# Shaping a nanobody against dihydroneopterin aldolase

The starting design is a nanobody that rests its CDR2 loop and framework on a helical face of 7,8-dihydroneopterin aldolase from a Flavobacteriales bacterium, while CDR3 reaches the neighbouring strands.

Target: MGKINLRNLRFYSFHGCFDEETKIGSKYLVDVCVEGDFKVAEKKDKLDQTVDYVELSDIVALEMNIPSKLIEHVANRVLNAVLNRWKKIKVATITIKKLNPPMNEYVESVDYTISLNQSTFK

Starting binder: EVQLQESGGGLVQAGGSLRLSCAASGSISDDDIIGWYRQAPGKQREVVAVIFSGGRTMYVDSVKGRFTISRDNAKNTVYLQMNSLKPEDTAVYYCNVLISALWSRGEWGKGTLVTVSS

Predicted starting complex, target first:
């Protein structure tokens, strides 16, 4: 099986529960990996036989654009949208990383990673 | 820096039509993603219709064939033509521009209420 990775998509988004997060916003980095059988695309050079990474990044952008309390919820929305769009994807994985989160202790980031299988999601 | 103002909402009977307008204070780039979202009471805001960079459009399944998104660059305005309205279309409709930049950021309007009575 092949993998298509989008790495470090950059968003300024307003997720979270604190006023700083919802009113001021934060920088986010998003990674998405989709796994599937892309052998026809590999042999035939046809866009409709693969996952168009421009369209994949558009889906991520639309969901990141909707403010939410939990990055877990955003991650779930993105993966559901991706798996619904391309039935040939077997597994989709997302990491949403919030940079410089508002915490007492300094951390560079907090992230959430989840994978969903086409056969068992929703 | 872009400010958005929606108009055209109101009360309409099922089967009726409304046209929503979204005026922008700044120019909307061809690289930006422009669209309409809606939020019903107690529900998560959802995408309704968007125009992507390059002009490709997307509609949520429940509005396909009934709603049409368009833009007029000369007027710096985005429209949503809503036909064959149903009570489940009742929501606050928000205009949004997702600005293409090093860190992509969305700008939201204040929303316009659409109520569809049975």
């Amino acid at each position: 099986m092949g993998k298509i990775n989008l790495r470090n998509l950059r968003f300024y988004s307003f997720h979270g529960c604190f006023d700083e997060e919802t009113k001021i916003g934060s920088k986010y980095l998003v990674d998405v990996c989709v796994e599937g059988d892309f052998k026809v695309a590999e042999k035939k050079d046809k866009l409709d036989q693969t996952v168009d990474y421009v369209e994949l990044s558009d889906i991520v952008a639309l969901e990141m654009n909707i403010p939410s309390k939990l990055i877990e919820h955003v991650a779930n929305r993105v993966l559901n949208a991706v798996l619904n769009r391309w039935k040939k994807i077997k597994v989709a994985t997302i990491t949403i990383k919030k940079l410089n989160p508002p915490m007492n202790e300094y951390v560079e980031s907090v992230d959430y990673t989840i994978s969903l299988n086409q056969s068992t999601f929703k | 820096e872009v400010q958005l103002q929606e108009s055209g909402g109101g009360l309409v009977q099922a089967g009726g039509s409304l046209r929503l307008s979204c005026a922008a204070s700044g120019s909307i780039s061809d690289d930006d993603i422009i669209g309409w979202y809606r939020q019903a009471p107690g529900k998560q805001r959802e995408v309704v219709a968007v125009i992507f960079s390059g002009g490709r459009t997307m509609y949520v399944d429940s509005v396909k064939g009934r709603f049409t998104i368009s833009r007029d660059n000369a007027k710096n305005t985005v429209y949503l033509q809503m036909n064959s309205l149903k009570p489940e279309d009742t929501a606050v409709y928000y205009c949004n521009v997702l600005i293409s930049a090093l860190w992509s950021r969305g700008e939201w309007g204040k929303g316009t209420l659409v109520t569809v009575s049975s």

Numbering is sequential along each chain, not by an antibody scheme. The structures are modelled, and each edit's effect on binding is computed rather than measured. Every trial edits the template, meaning the best binder so far, and edits carry forward only when they improve on it.

## The loops on helix and strand

Problem 1: What follows from changing Arg56 to Leu in CDR2 and Arg105 to Ser in CDR3?

Solution: Predicted binding is much weaker. Leu56 cannot keep the salt bridge to target Asp58, and the short Ser105 gives up most of the packing against target Tyr12 and Phe14. Either loss could be responsible.

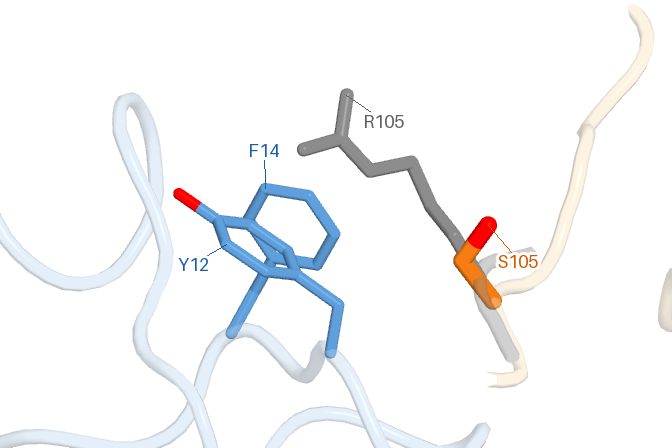
Arg105 to Ser beside target Tyr12 and Phe14, with the old side chain gray, the new orange and the target blue. The close-ups each come from a single predicted structure, whose polar contacts are dashed; the text goes by what most predictions agree on, which may be fewer bonds.

Problem 2: How do Phe52 to Leu in CDR2 and Ser104 to Ile in CDR3 fare?

Solution: The pair is predicted to bind more tightly and becomes the template. Leu52 stays against target Asp58 but trades target Leu62 for Glu55. Ile104 keeps the backbone hydrogen bonds to target Arg10 and Tyr12, and may offer target Phe11 more nonpolar surface.

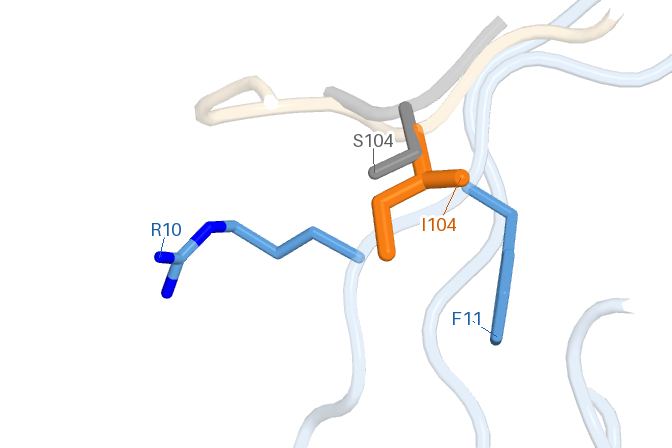
Ser104 to Ile, with target Arg10 and Phe11.

Problem 3: What does Gly54 to Arg do in CDR2?

Solution: It is predicted to be advantageous and is kept. Glycine has no lasting contact, whereas arginine forms a salt bridge with target Asp52 and lies against target Val54, which probably explains the gain.

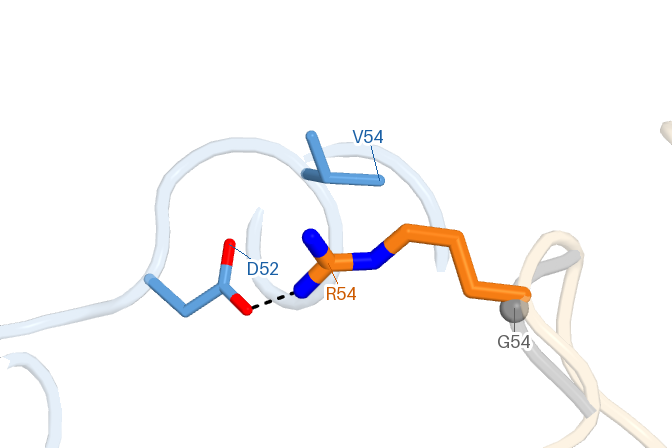
Gly54 to Arg, with target Asp52 and Val54.

Problem 4: What happens with Arg56 to Lys plus Asn96 to Asp in CDR3?

Solution: The variant is predicted to bind far worse. Lys56 retains the template's salt bridge to target Glu55, and Asp96 the hydrogen bond to target Asn65, so direct contacts explain little. Elsewhere, binder Tyr37 and Met58 lose contacts with target Leu62.

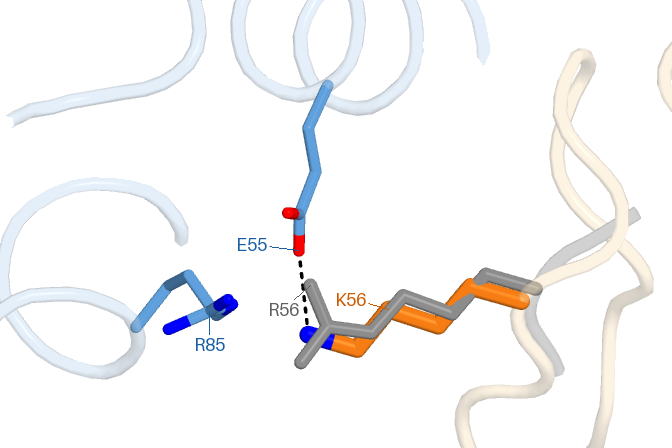
Arg56 to Lys, with target Glu55 and Arg85.

Problem 5: What comes of Met58 to Arg in CDR2 with Leu102 to Glu in CDR3?

Solution: Predicted binding is about the same. Glu102 adds a salt bridge to target Arg10, while Arg58 leaves target Leu62 for Ile59 and sits near the like charge of target Arg85. The effects may cancel.

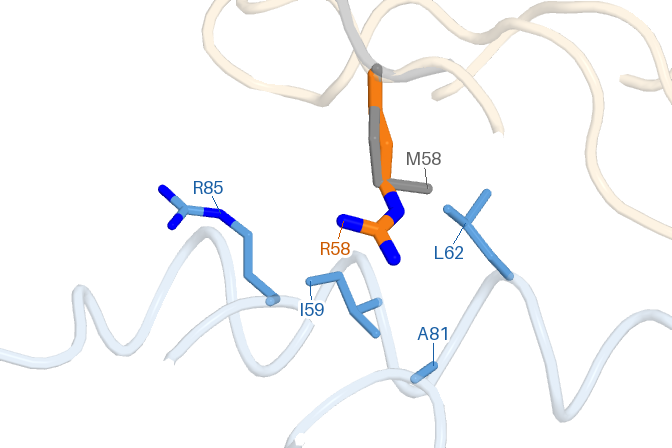
Met58 to Arg, with target Ile59, Leu62 and Arg85.

## CDR3 and its surroundings

Problem 6: How does Arg54 to Tyr with Leu98 to Ile in CDR3 compare?

Solution: The pair is predicted to be tolerated, without gain. Tyr54 loses the salt bridge but still covers target Val54. Ile98, similar to leucine in size, meets the same target Ala61, Leu62 and Asn65.

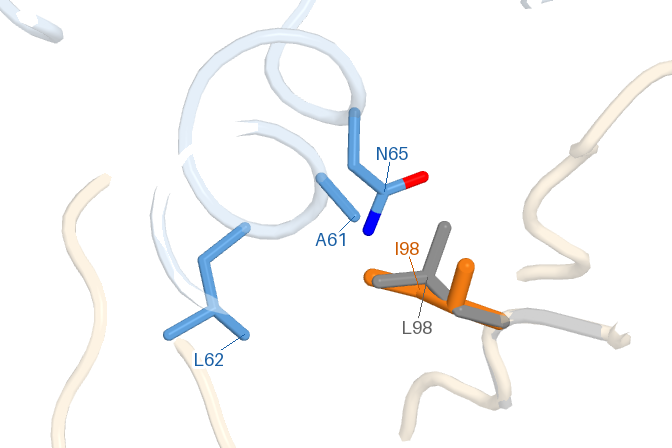
Leu98 to Ile, with target Ala61, Leu62 and Asn65.

Problem 7: What about Leu98 to Phe and Gly106 to Tyr, both in CDR3?

Solution: They come out far behind in the prediction. Position 98 loses contact with target Asn65, as do the hydrogen bonds from binder Tyr37 and Asn96, while Tyr106 only grazes target Phe14. The added bulk may disturb the fit.

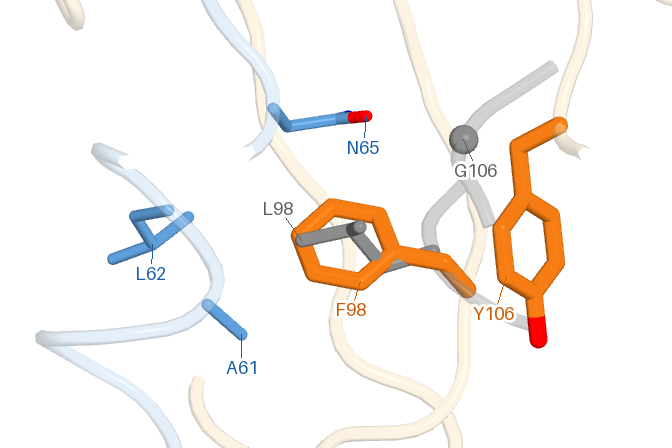
Leu98 to Phe and Gly106 to Tyr, with target Ala61, Leu62 and Asn65.

Problem 8: What results from Met58 to Gly with Trp103 to Met in CDR3?

Solution: Predicted binding is far weaker. In the template, Met58 covers target Leu62, and Trp103 spreads across target Arg10, Phe11, Lys27 and Leu29. The variant cannot be placed reliably, so lost packing is only a plausible explanation.

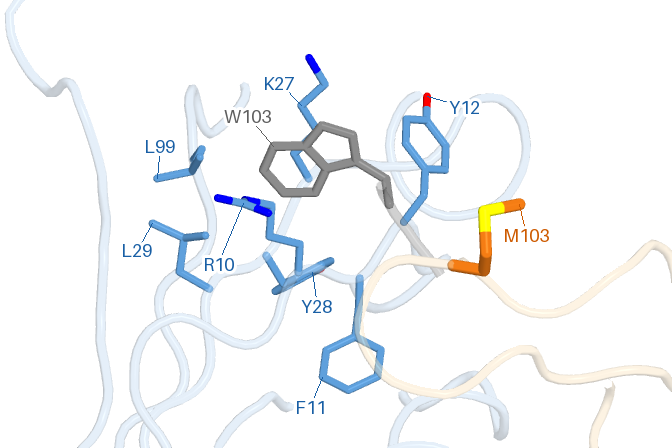
Trp103 to Met, overlaid on the template's pose, with target Arg10, Phe11, Lys27 and Leu29.

Problem 9: How do Ile33 to Val in CDR1 and Ile104 to Leu perform?

Solution: They come out level in the prediction. Both remain aliphatic: Val33 still touches target Asp58, and Leu104 preserves the backbone bonds and the contact with target Phe11.

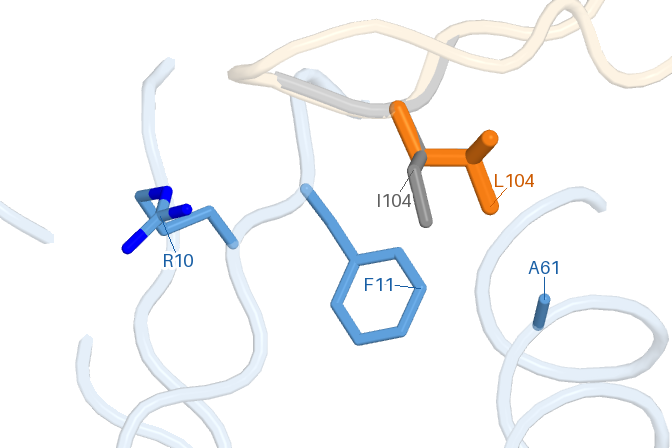
Ile104 to Leu, with target Arg10, Phe11 and Ala61.

Problem 10: What is the effect of Asn96 to Arg with Leu98 to Asp?

Solution: It is predicted to be severely damaging. Arg96 still hydrogen-bonds to target Asn65, but Asp98 loses nearly all of leucine's packing on the helix. A charge may suit this largely nonpolar spot poorly, though neither edit is isolated.

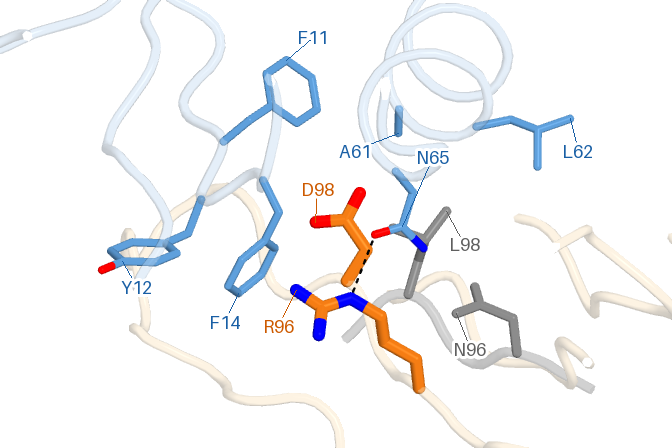
Leu98 to Asp and Asn96 to Arg, with target Phe14, Ala61, Leu62 and Asn65.

Problem 11: Where do Ser100 to Lys and Leu102 to Glu, both in CDR3, leave the design?

Solution: It is predicted to bind better and becomes the template. Unlike serine, Lys100 engages target Asp58, and Glu102 pairs with target Arg10, each through a salt bridge. Charge matching probably helps, although the credit cannot be divided.

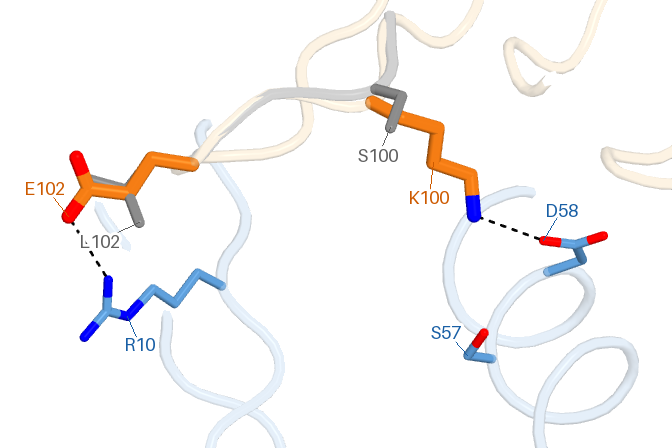
Ser100 to Lys and Leu102 to Glu, with target Arg10, Ser57 and Asp58.

## Along the target helix

Problem 12: What if Leu52 to Phe restores the starting residue?

Solution: The design is predicted to bind more weakly. The ring exchanges target Glu55 for Leu62, while binder Tyr37, Leu98 and Trp108 each lose a helix contact. Leucine seems to let the surrounding interface settle better.

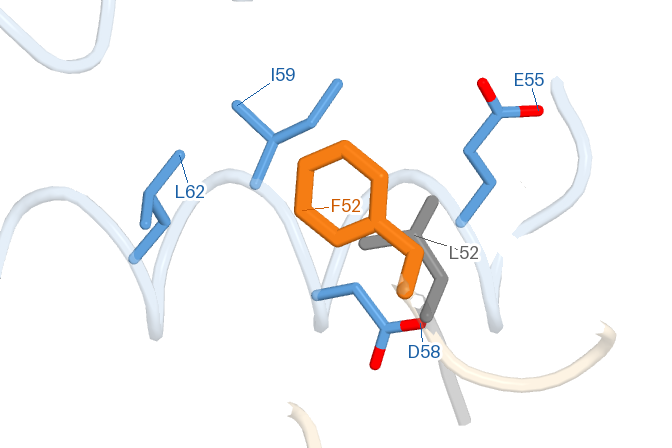
Leu52 to Phe, with target Glu55, Asp58 and Leu62.

Problem 13: How does Leu98 to Phe fare alone?

Solution: It comes out behind in the prediction. The ring meets the same target residues as leucine, but binder Lys100 loses its salt bridge to target Asp58, perhaps because the extra bulk nudges the loop.

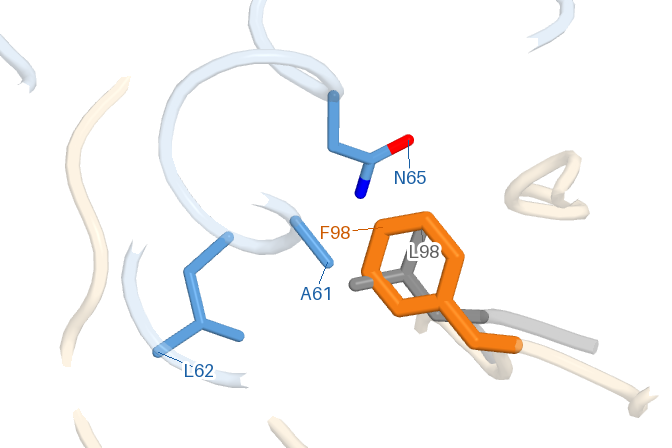
Leu98 to Phe, with target Ala61, Leu62 and Asn65.

Problem 14: What do Leu52 to Met and Gly106 to Ile do together?

Solution: Predicted binding is much weaker. Met52 loses contact with target Glu55. Ile106 presses against target Asn65, which glycine only brushes, and framework Tyr37 loses its hydrogen bonds to target Leu62 and Asn65. Crowding is one possible cause.

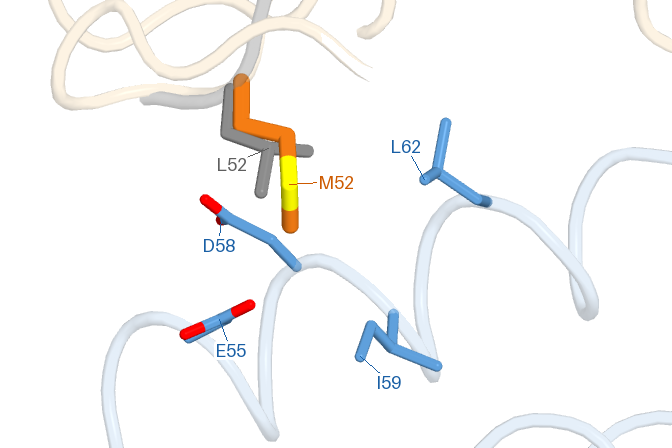
Leu52 to Met, with target Glu55, Asp58 and Leu62.

Problem 15: What follows from Arg54 to Trp and Arg105 to Phe?

Solution: The variant is predicted to bind far worse. Trp54 forfeits the salt bridge to target Asp52 and scarcely reaches target Val54. Phe105 moves from target Tyr12 to Asn65 and Ile66, where it may displace framework Tyr37 and Gln44, which both lose contacts.

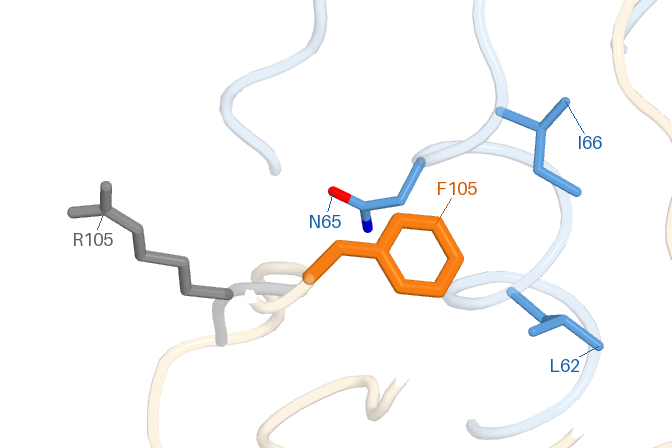
Arg105 to Phe, with the template overlaid on the new pose beside target Leu62, Asn65 and Ile66.

## Between helix and strand

Problem 16: What does Leu98 to Tyr do alone?

Solution: It is predicted to be strongly damaging. Tyr98 leaves the helix for target Phe11, Tyr12 and the backbone of target Arg10. The binder shifts and its Ile33 and Tyr37 lose contacts, suggesting that the ring does not fit leucine's place.

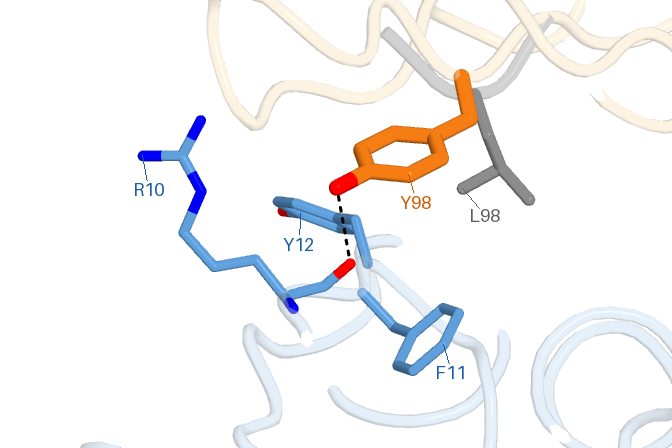
Leu98 to Tyr, with the template overlaid on the new pose beside target Arg10, Phe11 and Tyr12.

Problem 17: How do Ile33 to Leu and Asn96 to Ile compare with the template?

Solution: Predicted binding is essentially unchanged. Binder positions 96 and 37 lose their hydrogen bonds to target Asn65, but Leu33 and Tyr37 gain packing against target Leu62, which may compensate.

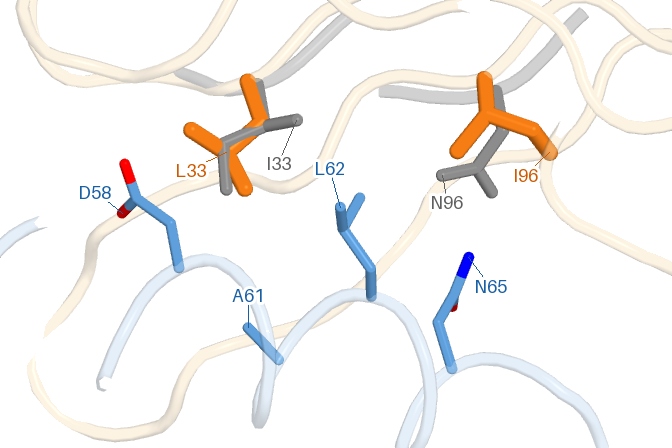
Ile33 to Leu and Asn96 to Ile, with target Asp58, Leu62 and Asn65.

Problem 18: What happens with Ser53 to Gly in CDR2 and Leu98 to Glu?

Solution: The pair is predicted to bind worse. Gly53 loses serine's hydrogen bonds to target Asp58. As the binder shifts, Glu98 trades target Ala61 and Leu62 for Phe11 and Tyr12, perhaps because its charge needs polar partners such as the backbone there.

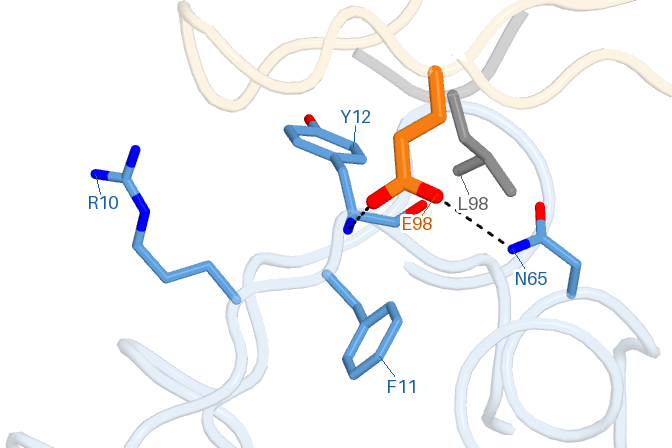
Leu98 to Glu, with the template overlaid on the new pose beside target Phe11, Tyr12 and Asn65.

Problem 19: What comes of Trp103 to Gln with Gly106 to Tyr?

Solution: The variant comes out far behind in the prediction. Gln103 lacks tryptophan's reach to target Lys27 and Leu29. Tyr106 gains contacts with target Ser13, Phe14 and Asn65, but binder Arg105 leaves target Tyr12. Either edit may be at fault.

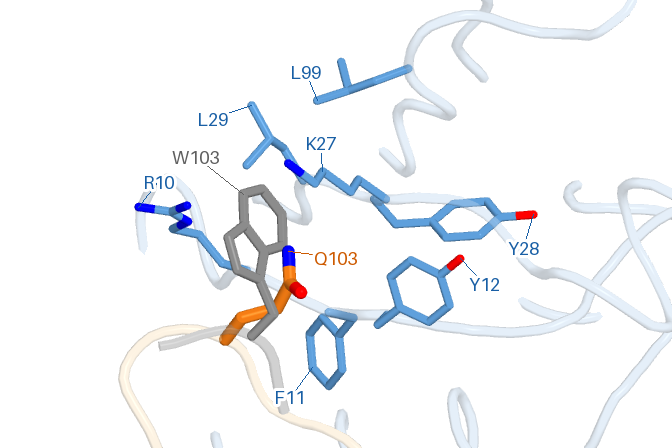
Trp103 to Gln, with target Arg10, Phe11, Lys27 and Leu29.

## The whole interface

The best design, from trial 11, is predicted to bind far more tightly than the start. It carries Phe52 to Leu, Gly54 to Arg, Ser100 to Lys, Leu102 to Glu and Ser104 to Ile.

Final binder: EVQLQESGGGLVQAGGSLRLSCAASGSISDDDIIGWYRQAPGKQREVVAVILSRGRTMYVDSVKGRFTISRDNAKNTVYLQMNSLKPEDTAVYYCNVLIKAEWIRGEWGKGTLVTVSS

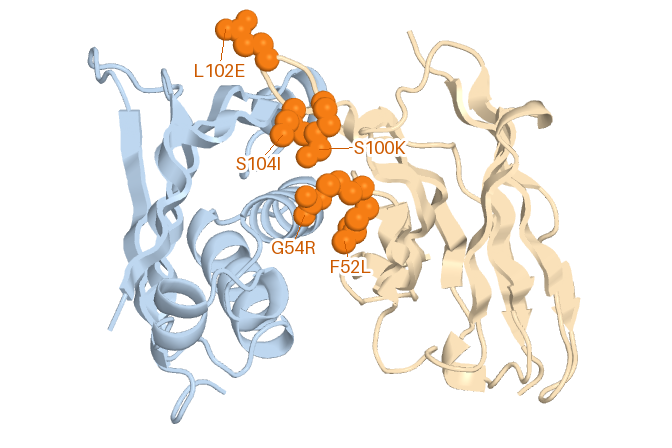
The final complex, with the target pale blue, the binder pale orange and side chains that differ from the start as orange spheres.

On the helix, the predictions favor medium aliphatic side chains: leucine at binder position 52, and leucine or isoleucine at 98. Around these they favor complementary charges, with binder Arg54, Arg56, Lys100 and Glu102 facing target Asp52, Glu55, Asp58 and Arg10 respectively. On the strands, they favor keeping the binder's broad Trp103, its Arg105 and a backbone-paired isoleucine or leucine at 104. Framework Tyr37 and Gln44 hold the region around target Ile66.

The predictions disfavor phenylalanine at binder position 52 and aromatic rings at 98. Less certainly, because the evidence comes from paired edits, they also disfavor acids at 98, smaller residues at 103, bulk at 106 and replacing Arg56 or Arg105.